Mutating a nanobody against the hydrogenase maturation factor HypA

Target, HypA from Pasteurellaceae: MHEMSLCQSILQIIEKECQPQNVKQVTDLWLEIGALSCVEKSSLEFCFNTVCRDTIAEGCQLHFIDIPAKAWCWGCSLSVELAVAQTICPHCGSQDLHIQQGSELKIKELAVK

Starting nanobody: QVQLQESGGGLVQAGGSLRVSCAASGRRFVVLDRAWFRQAPGKEREFLAAMRWDGSTNYGDSVRGRFTISRDYAKNSVDLQLDGLRPEDTAVYYCAAERVRLLPSPRHEYDYWGQGTQVTVSS

The site on HypA combined a helix face, including Ile10, Ile13 and Glu17, with a neighboring strand running from Glu104 to Val112. The binder's CDR1 and CDR3 lay along the strand, and CDR2 met the helix. Numbering is sequential along each chain, not by an antibody scheme. Mutations are always in the binder, and the residues they contact are the target's. All structures and outcomes were computed, with each mutation judged from a predicted interface and none measured.

Round 1 tried F29Y in CDR1, where Phe29 touched the target's Glu17, Cys18, Gln21, Leu110 and Val112. The variant was level with the starting design in silico and was not kept. Tyr29 retained Gln21, Leu110 and a backbone hydrogen bond to Leu110, suggesting that the other contacts were dispensable.

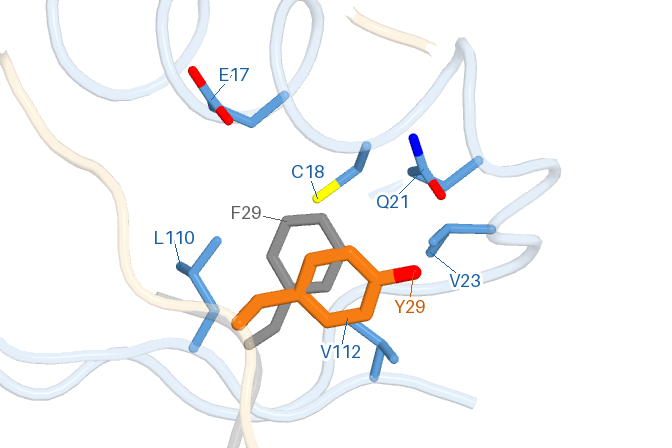
F29Y with the old side chain in gray, the new one in orange and target residues, including Gln21, Leu110 and Val112, in blue. These views use one predicted model apiece and draw its polar contacts as dashes; a bond that most other predictions lack is treated as absent in the text.

Round 2 made L102K in CDR3. Leu102 sat against the target's Ile10, Leu105 and Ile107, with a backbone hydrogen bond to Leu105. Lysine underperformed by a wide margin in silico, and the binder could not be placed reliably. Burying a charge among those hydrophobic side chains was probably too costly.

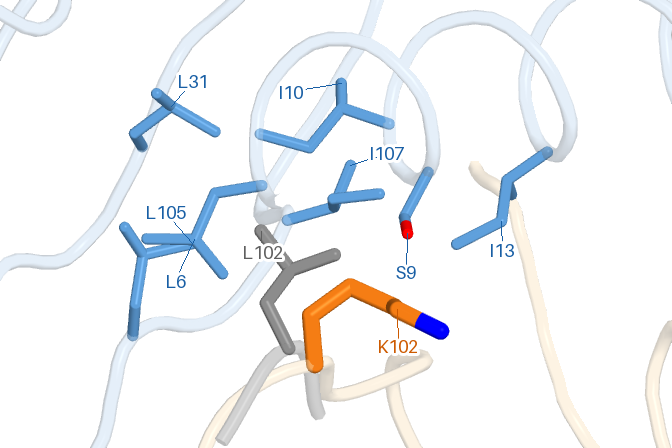
L102K with the target's Ile10, Leu105 and Ile107.

In round 3, V31D replaced a CDR1 valine that rested on the target's Ile13 and Glu17. This variant severely underperformed, again without a trustworthy predicted complex. Aspartate would plausibly be repelled by Glu17 and offer little to Ile13.

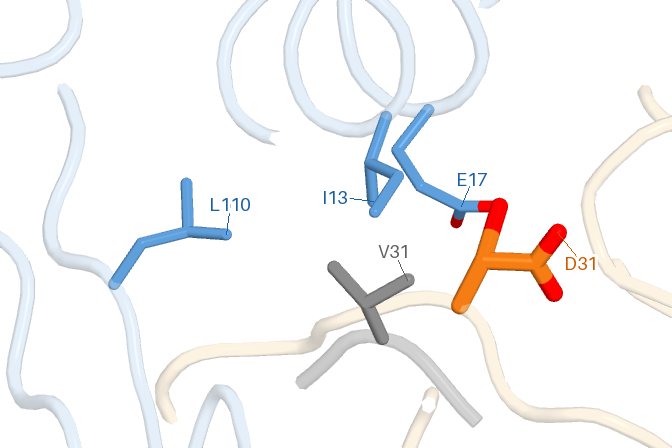
V31D beside the target's Ile13, Glu17 and Leu110.

Round 4 combined V31F and L102D, changing the valine on the target's helix and the leucine between helix and strand. The pair greatly underperformed and left the binder's position uncertain. A crowded ring at 31, a buried charge at 102, or both could have been responsible.

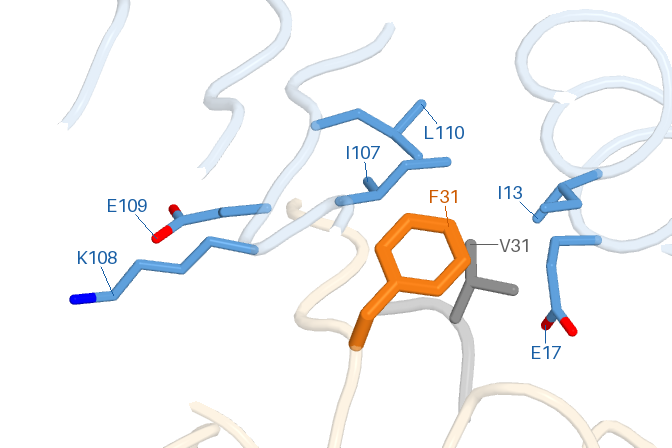
V31F with the target's Ile13, Glu17, Ile107 and Leu110.

Round 5 introduced V100I in CDR3, where Val100 made a backbone hydrogen bond to the target's Ile107. It outperformed the starting design in silico and became the best design so far. Ile100 kept that bond and reached Ile13, while the binder's Val31 gained contact with Ile107. The extra carbon may have improved the hydrophobic fit between helix and strand.

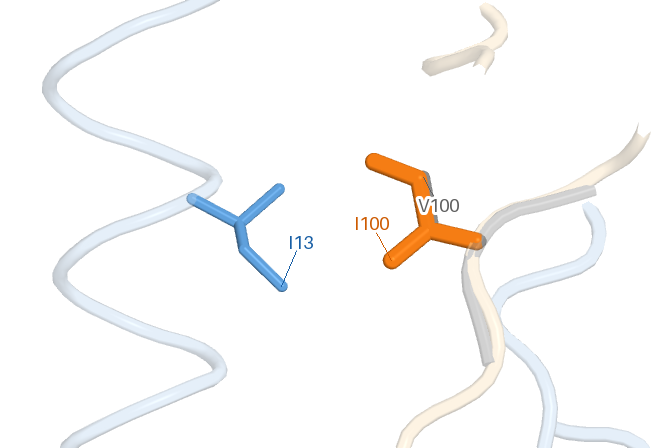
V100I next to the target's Ile13.

Round 6 paired L32Y in CDR1 with D54R in CDR2. Leu32 only grazed the target's Glu17, as Asp54 did Lys16. Together they underperformed heavily. Tyr32 found no stable partner, while Arg54 hydrogen-bonded to Gln12 and, through a backbone bond, to Lys16. These added bonds left the drop unexplained.

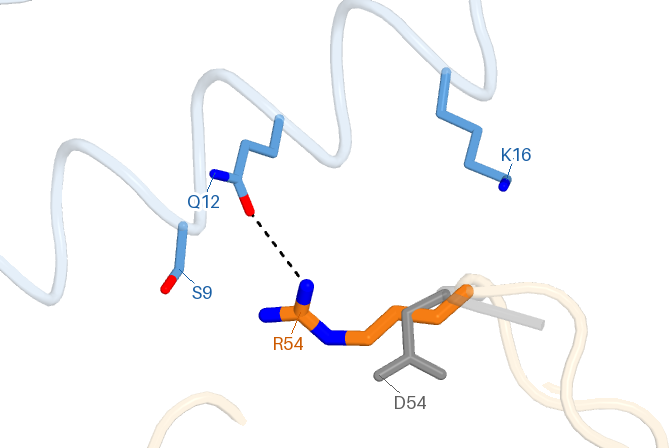
D54R near the target's Ser9, Gln12 and Lys16.

P104A, in round 7, changed a CDR3 proline with no lasting target contact. It made little difference in silico and was set aside. Ala104 just brushed the target's Glu104, and small gains and losses elsewhere apparently balanced out.

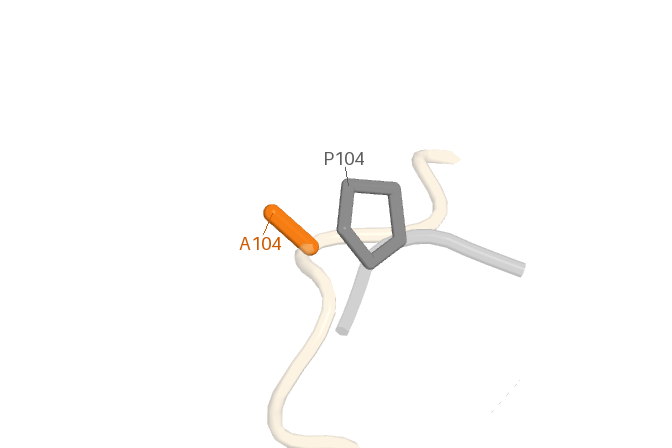
P104A, with no target residue near enough to draw.

Round 8 tested W53L, removing a CDR2 ring that lay on the target's Gln12 and Ile13. The result roughly matched the best design so far, which stayed in place. Leu53 touched Ile13 and Glu17 and made a backbone hydrogen bond to Lys16, so a smaller hydrophobic side chain seemed sufficient here.

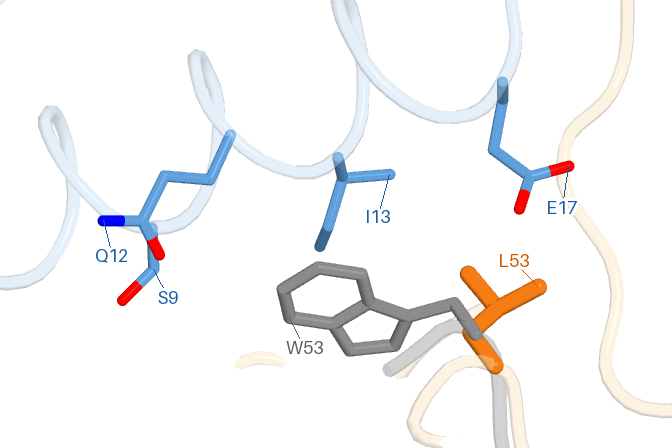
W53L against the target's Gln12, Ile13 and Glu17.

Round 9 made L102F, substituting the leucine held by the target's Ile10, Leu105 and Ile107. The variant underperformed by a large margin. Phe102 kept those partners and added Leu6, Ser9, Ile13 and Lys106, but CDR1 lost contacts with Val23, Ile107 and Glu109. The ring may have been too bulky to fit without displacing the rest of the binder.

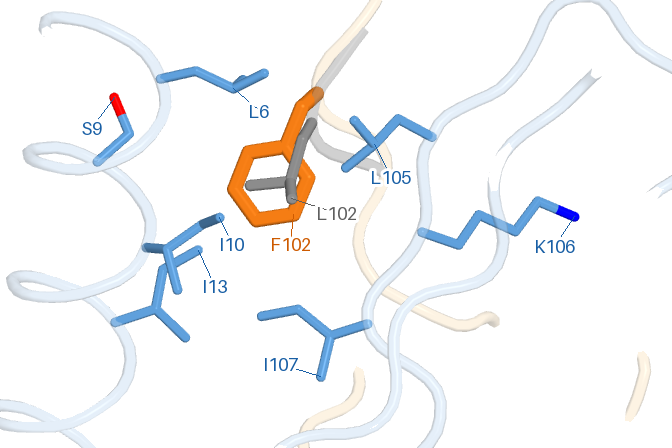
L102F among the target's Leu6, Ile10, Ile13, Leu105 and Ile107.

Round 10 brought together L32K and P106F. Leu32 was marginally in reach of the target's Glu17, and Pro106 in CDR3 had no regular partner. In silico, the combination badly underperformed. Neither new residue engaged the target, and the binder's Arg28 lost its salt bridge to the target's Glu109. An indirect effect on loop shape was one possible cause.

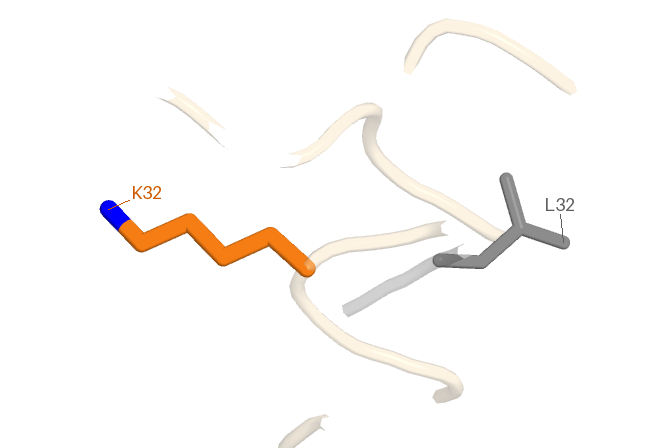
L32K, with no target residue within drawing range.

In round 11, L102P altered the leucine that contacted the target's Ile10, Leu105 and Ile107 and bonded to the Leu105 backbone. Proline performed on a par with the best design so far and was not adopted. Lacking an amide hydrogen, it lost the bond, but it kept the hydrophobic partners and added Leu6 and Ile13. New polar contacts from the binder's Arg101 and Ser105 to the target's Glu104 may also have compensated.

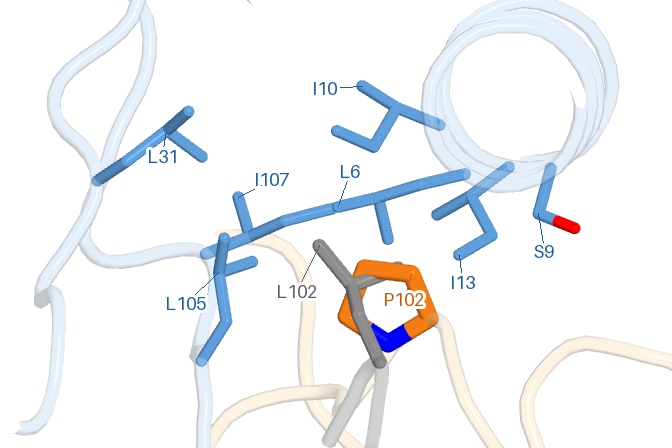
L102P with the target's Leu6, Ile10, Ile13, Leu105 and Ile107.

Round 12 combined R28P with L102F at that same leucine. Arg28 in CDR1 lay on the target's Trp30 and formed a salt bridge with its Glu109. The pair underperformed, though less severely than L102F alone. Pro28 touched only Glu109, and Phe102 repeated its earlier contacts. A new salt bridge from the binder's Arg101 to the target's Glu104 may have softened the loss.

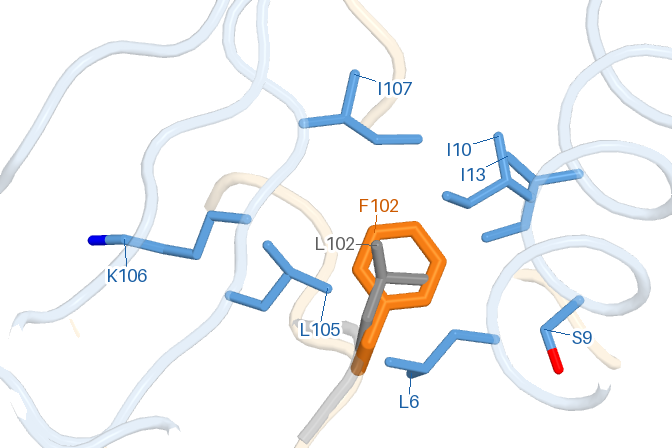
L102F, in the variant with R28P, among the target's Ile10, Ile13, Leu105 and Ile107.

Round 13 made F29V and R101N. Phe29 spanned the target's Glu17, Cys18, Gln21, Val23, Leu110 and Val112, while Arg101 lay against Lys106. This variant outperformed in silico and became the best design so far, carrying V100I with it. Val29 kept Leu110, Val112 and its backbone bond, and the binder's Arg28 gained Leu110 and Ala111. Asn101 touched Glu104 and Lys106 and hydrogen-bonded to the Leu105 backbone. Closer seating of CDR1 or removal of a positive charge beside Lys106 could have helped, but neither mutation was tested alone.

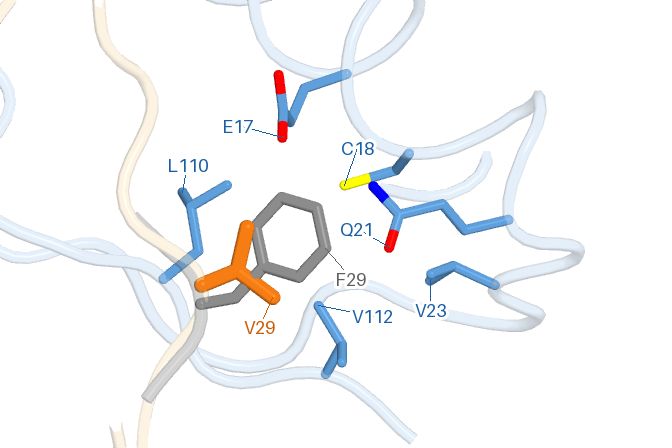
F29V with the target's Glu17, Gln21, Leu110 and Val112.

Round 14 tried R28Y with V29I. Arg28 covered the target's Trp30 and Glu109 through Ala111, and Val29 touched Leu110 and Val112. There was no appreciable change in silico, and neither was retained. Tyr28 covered the same surface without the salt bridge, and Ile29 added Glu17. Coverage at 28 seemed to matter more than charge.

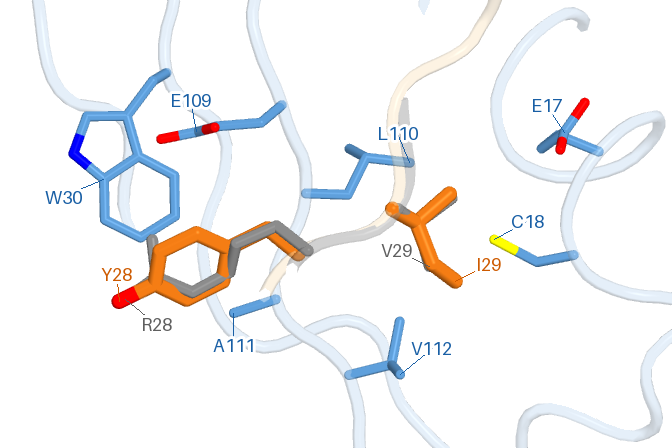
R28Y and V29I along the target's Trp30, Glu109, Leu110 and Val112.

Round 15 applied the reversion I100V, at a residue whose only steady contact was now its backbone bond to the target's Ile107. Valine underperformed the best design so far. The bond survived, so contacts did not explain the loss, but the result agreed with round 5 in favoring isoleucine.

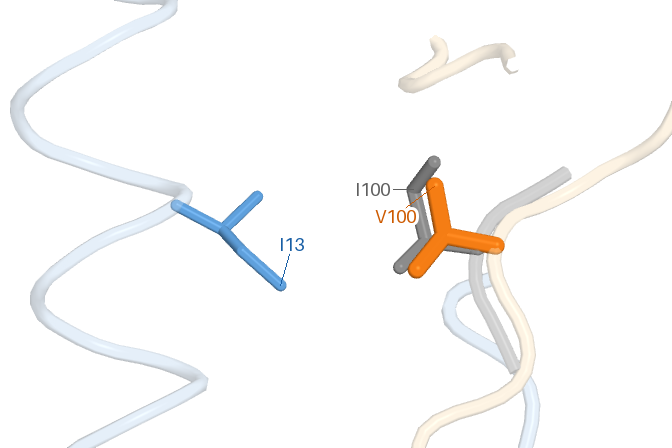
I100V beside the target's Ile13.

R28G and N101D followed in round 16. Arg28 lay across the target's Trp30 and Glu109, and Asn101 contacted Glu104, Leu105 and Lys106. The double mutant underperformed in silico. Gly28 kept only a faint touch on Leu110, whereas Asp101 preserved the asparagine's contacts. Lost coverage at 28 was a likely contributor, although aspartate beside Glu104 could also have hurt.

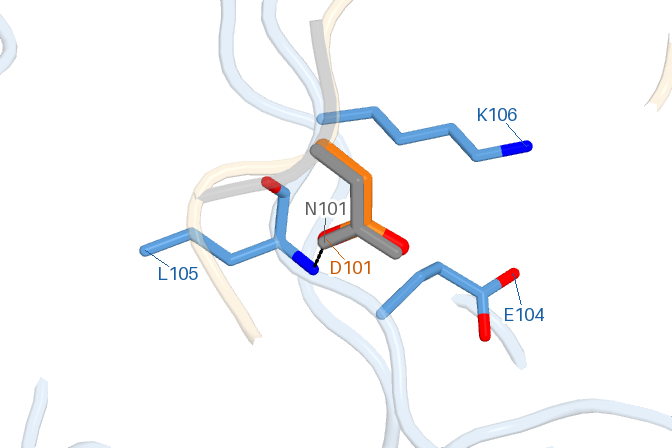
N101D with the target's Glu104, Leu105 and Lys106.

Round 17 made R28K and D111E. Arg28 formed a salt bridge with the target's Glu109, and Asp111 in CDR3 formed one with Lys106. The variant tied approximately with the best design so far and did not replace it. Both bridges persisted, as might be expected with the charges conserved, although the binder's own Glu109 lost its bridge to Lys106.

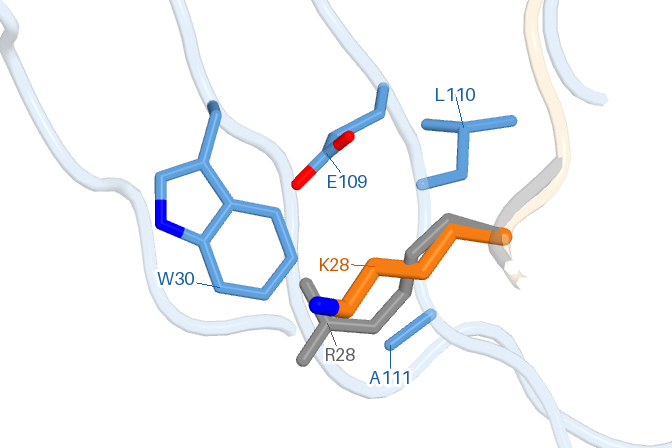
R28K against the target's Trp30, Glu109, Leu110 and Ala111.

Round 18 combined N101L and L102I. Asn101 hydrogen-bonded to the target's Leu105 backbone, and Leu102 nestled among Ile10, Leu105 and Ile107. The pair underperformed sharply. Leu101 lost the hydrogen bond and the Glu104 contact, while Ile102 kept the leucine's partners. That pointed toward position 101, though isoleucine's different branching could not be ruled out.

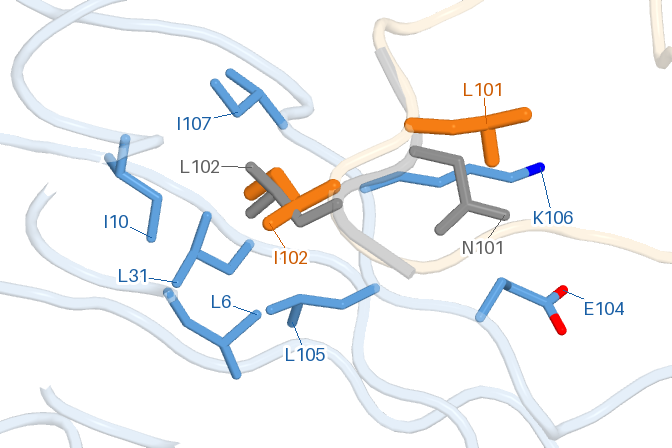
N101L and L102I with the target's Ile10, Glu104, Leu105, Lys106 and Ile107.

Round 19 introduced V29N and L103N. Val29 rested on the target's Leu110 and Val112, and Leu103 in CDR3 on Leu6, Ser37, Glu104 and Leu105. This design fell far behind in silico. The asparagines added hydrogen bonds to the backbones of Leu110 and Ser103, but contacts with Val112 and Leu6 disappeared, and the binder's Arg28 left Trp30 and Glu109. The new bonds probably could not repay the lost hydrophobic packing.

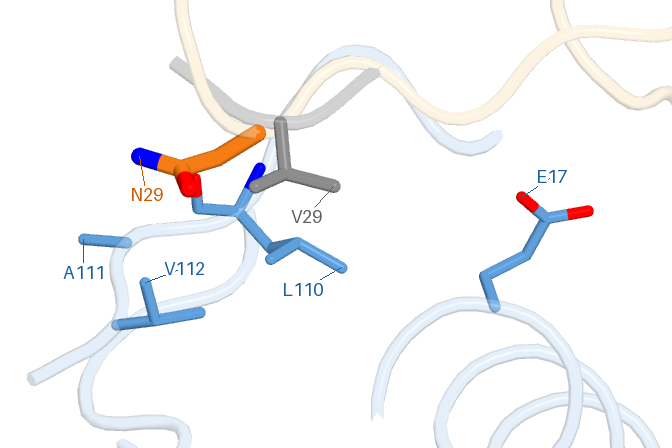
V29N near the target's Glu17, Leu110 and Val112.

The best design overall came from round 13 and carried F29V, V100I and R101N. It far outperformed the starting nanobody in silico, with a confidently predicted interface.

Final nanobody: QVQLQESGGGLVQAGGSLRVSCAASGRRVVVLDRAWFRQAPGKEREFLAAMRWDGSTNYGDSVRGRFTISRDYAKNSVDLQLDGLRPEDTAVYYCAAERINLLPSPRHEYDYWGQGTQVTVSS

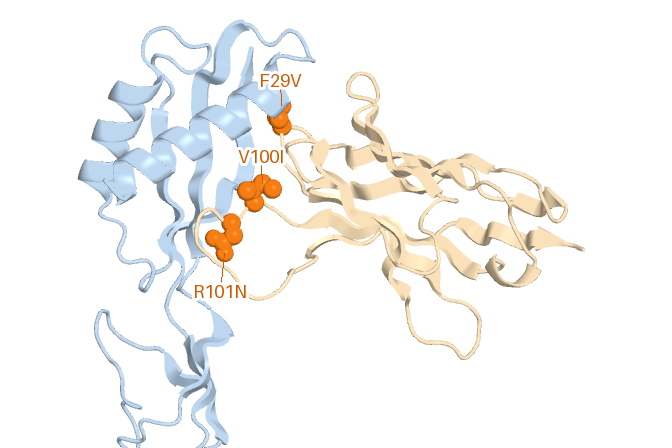
The final complex, with HypA in pale blue, the nanobody in pale orange and the side chains that differ from the start as orange spheres.

For this target, the predictions favored a binder that followed the exposed strand, with backbone hydrogen bonds from positions 29, 100 and 102 to the target's Leu110, Ile107 and Leu105. Position 102 suited a compact hydrophobic residue, leucine or proline, between helix and strand. Isoleucine was preferred to valine at 100, and valine served at 31 against the target's Ile13. The best design also had hydrophobic residues at 29 and 103, and a neutral, hydrogen-bonding asparagine at 101, although the evidence for those exact choices came from paired mutations.

At the edges, the predictions accepted arginine, lysine or tyrosine at 28 over the target's Trp30, tryptophan or leucine at 53, and either acidic residue at 111 facing Lys106. They disfavored lysine or phenylalanine at 102 and aspartate at 31. With less certainty, they also argued against replacing Leu32, stripping the side chain from 28, or trading hydrophobic packing at 29 and 103 for extra hydrogen bonds.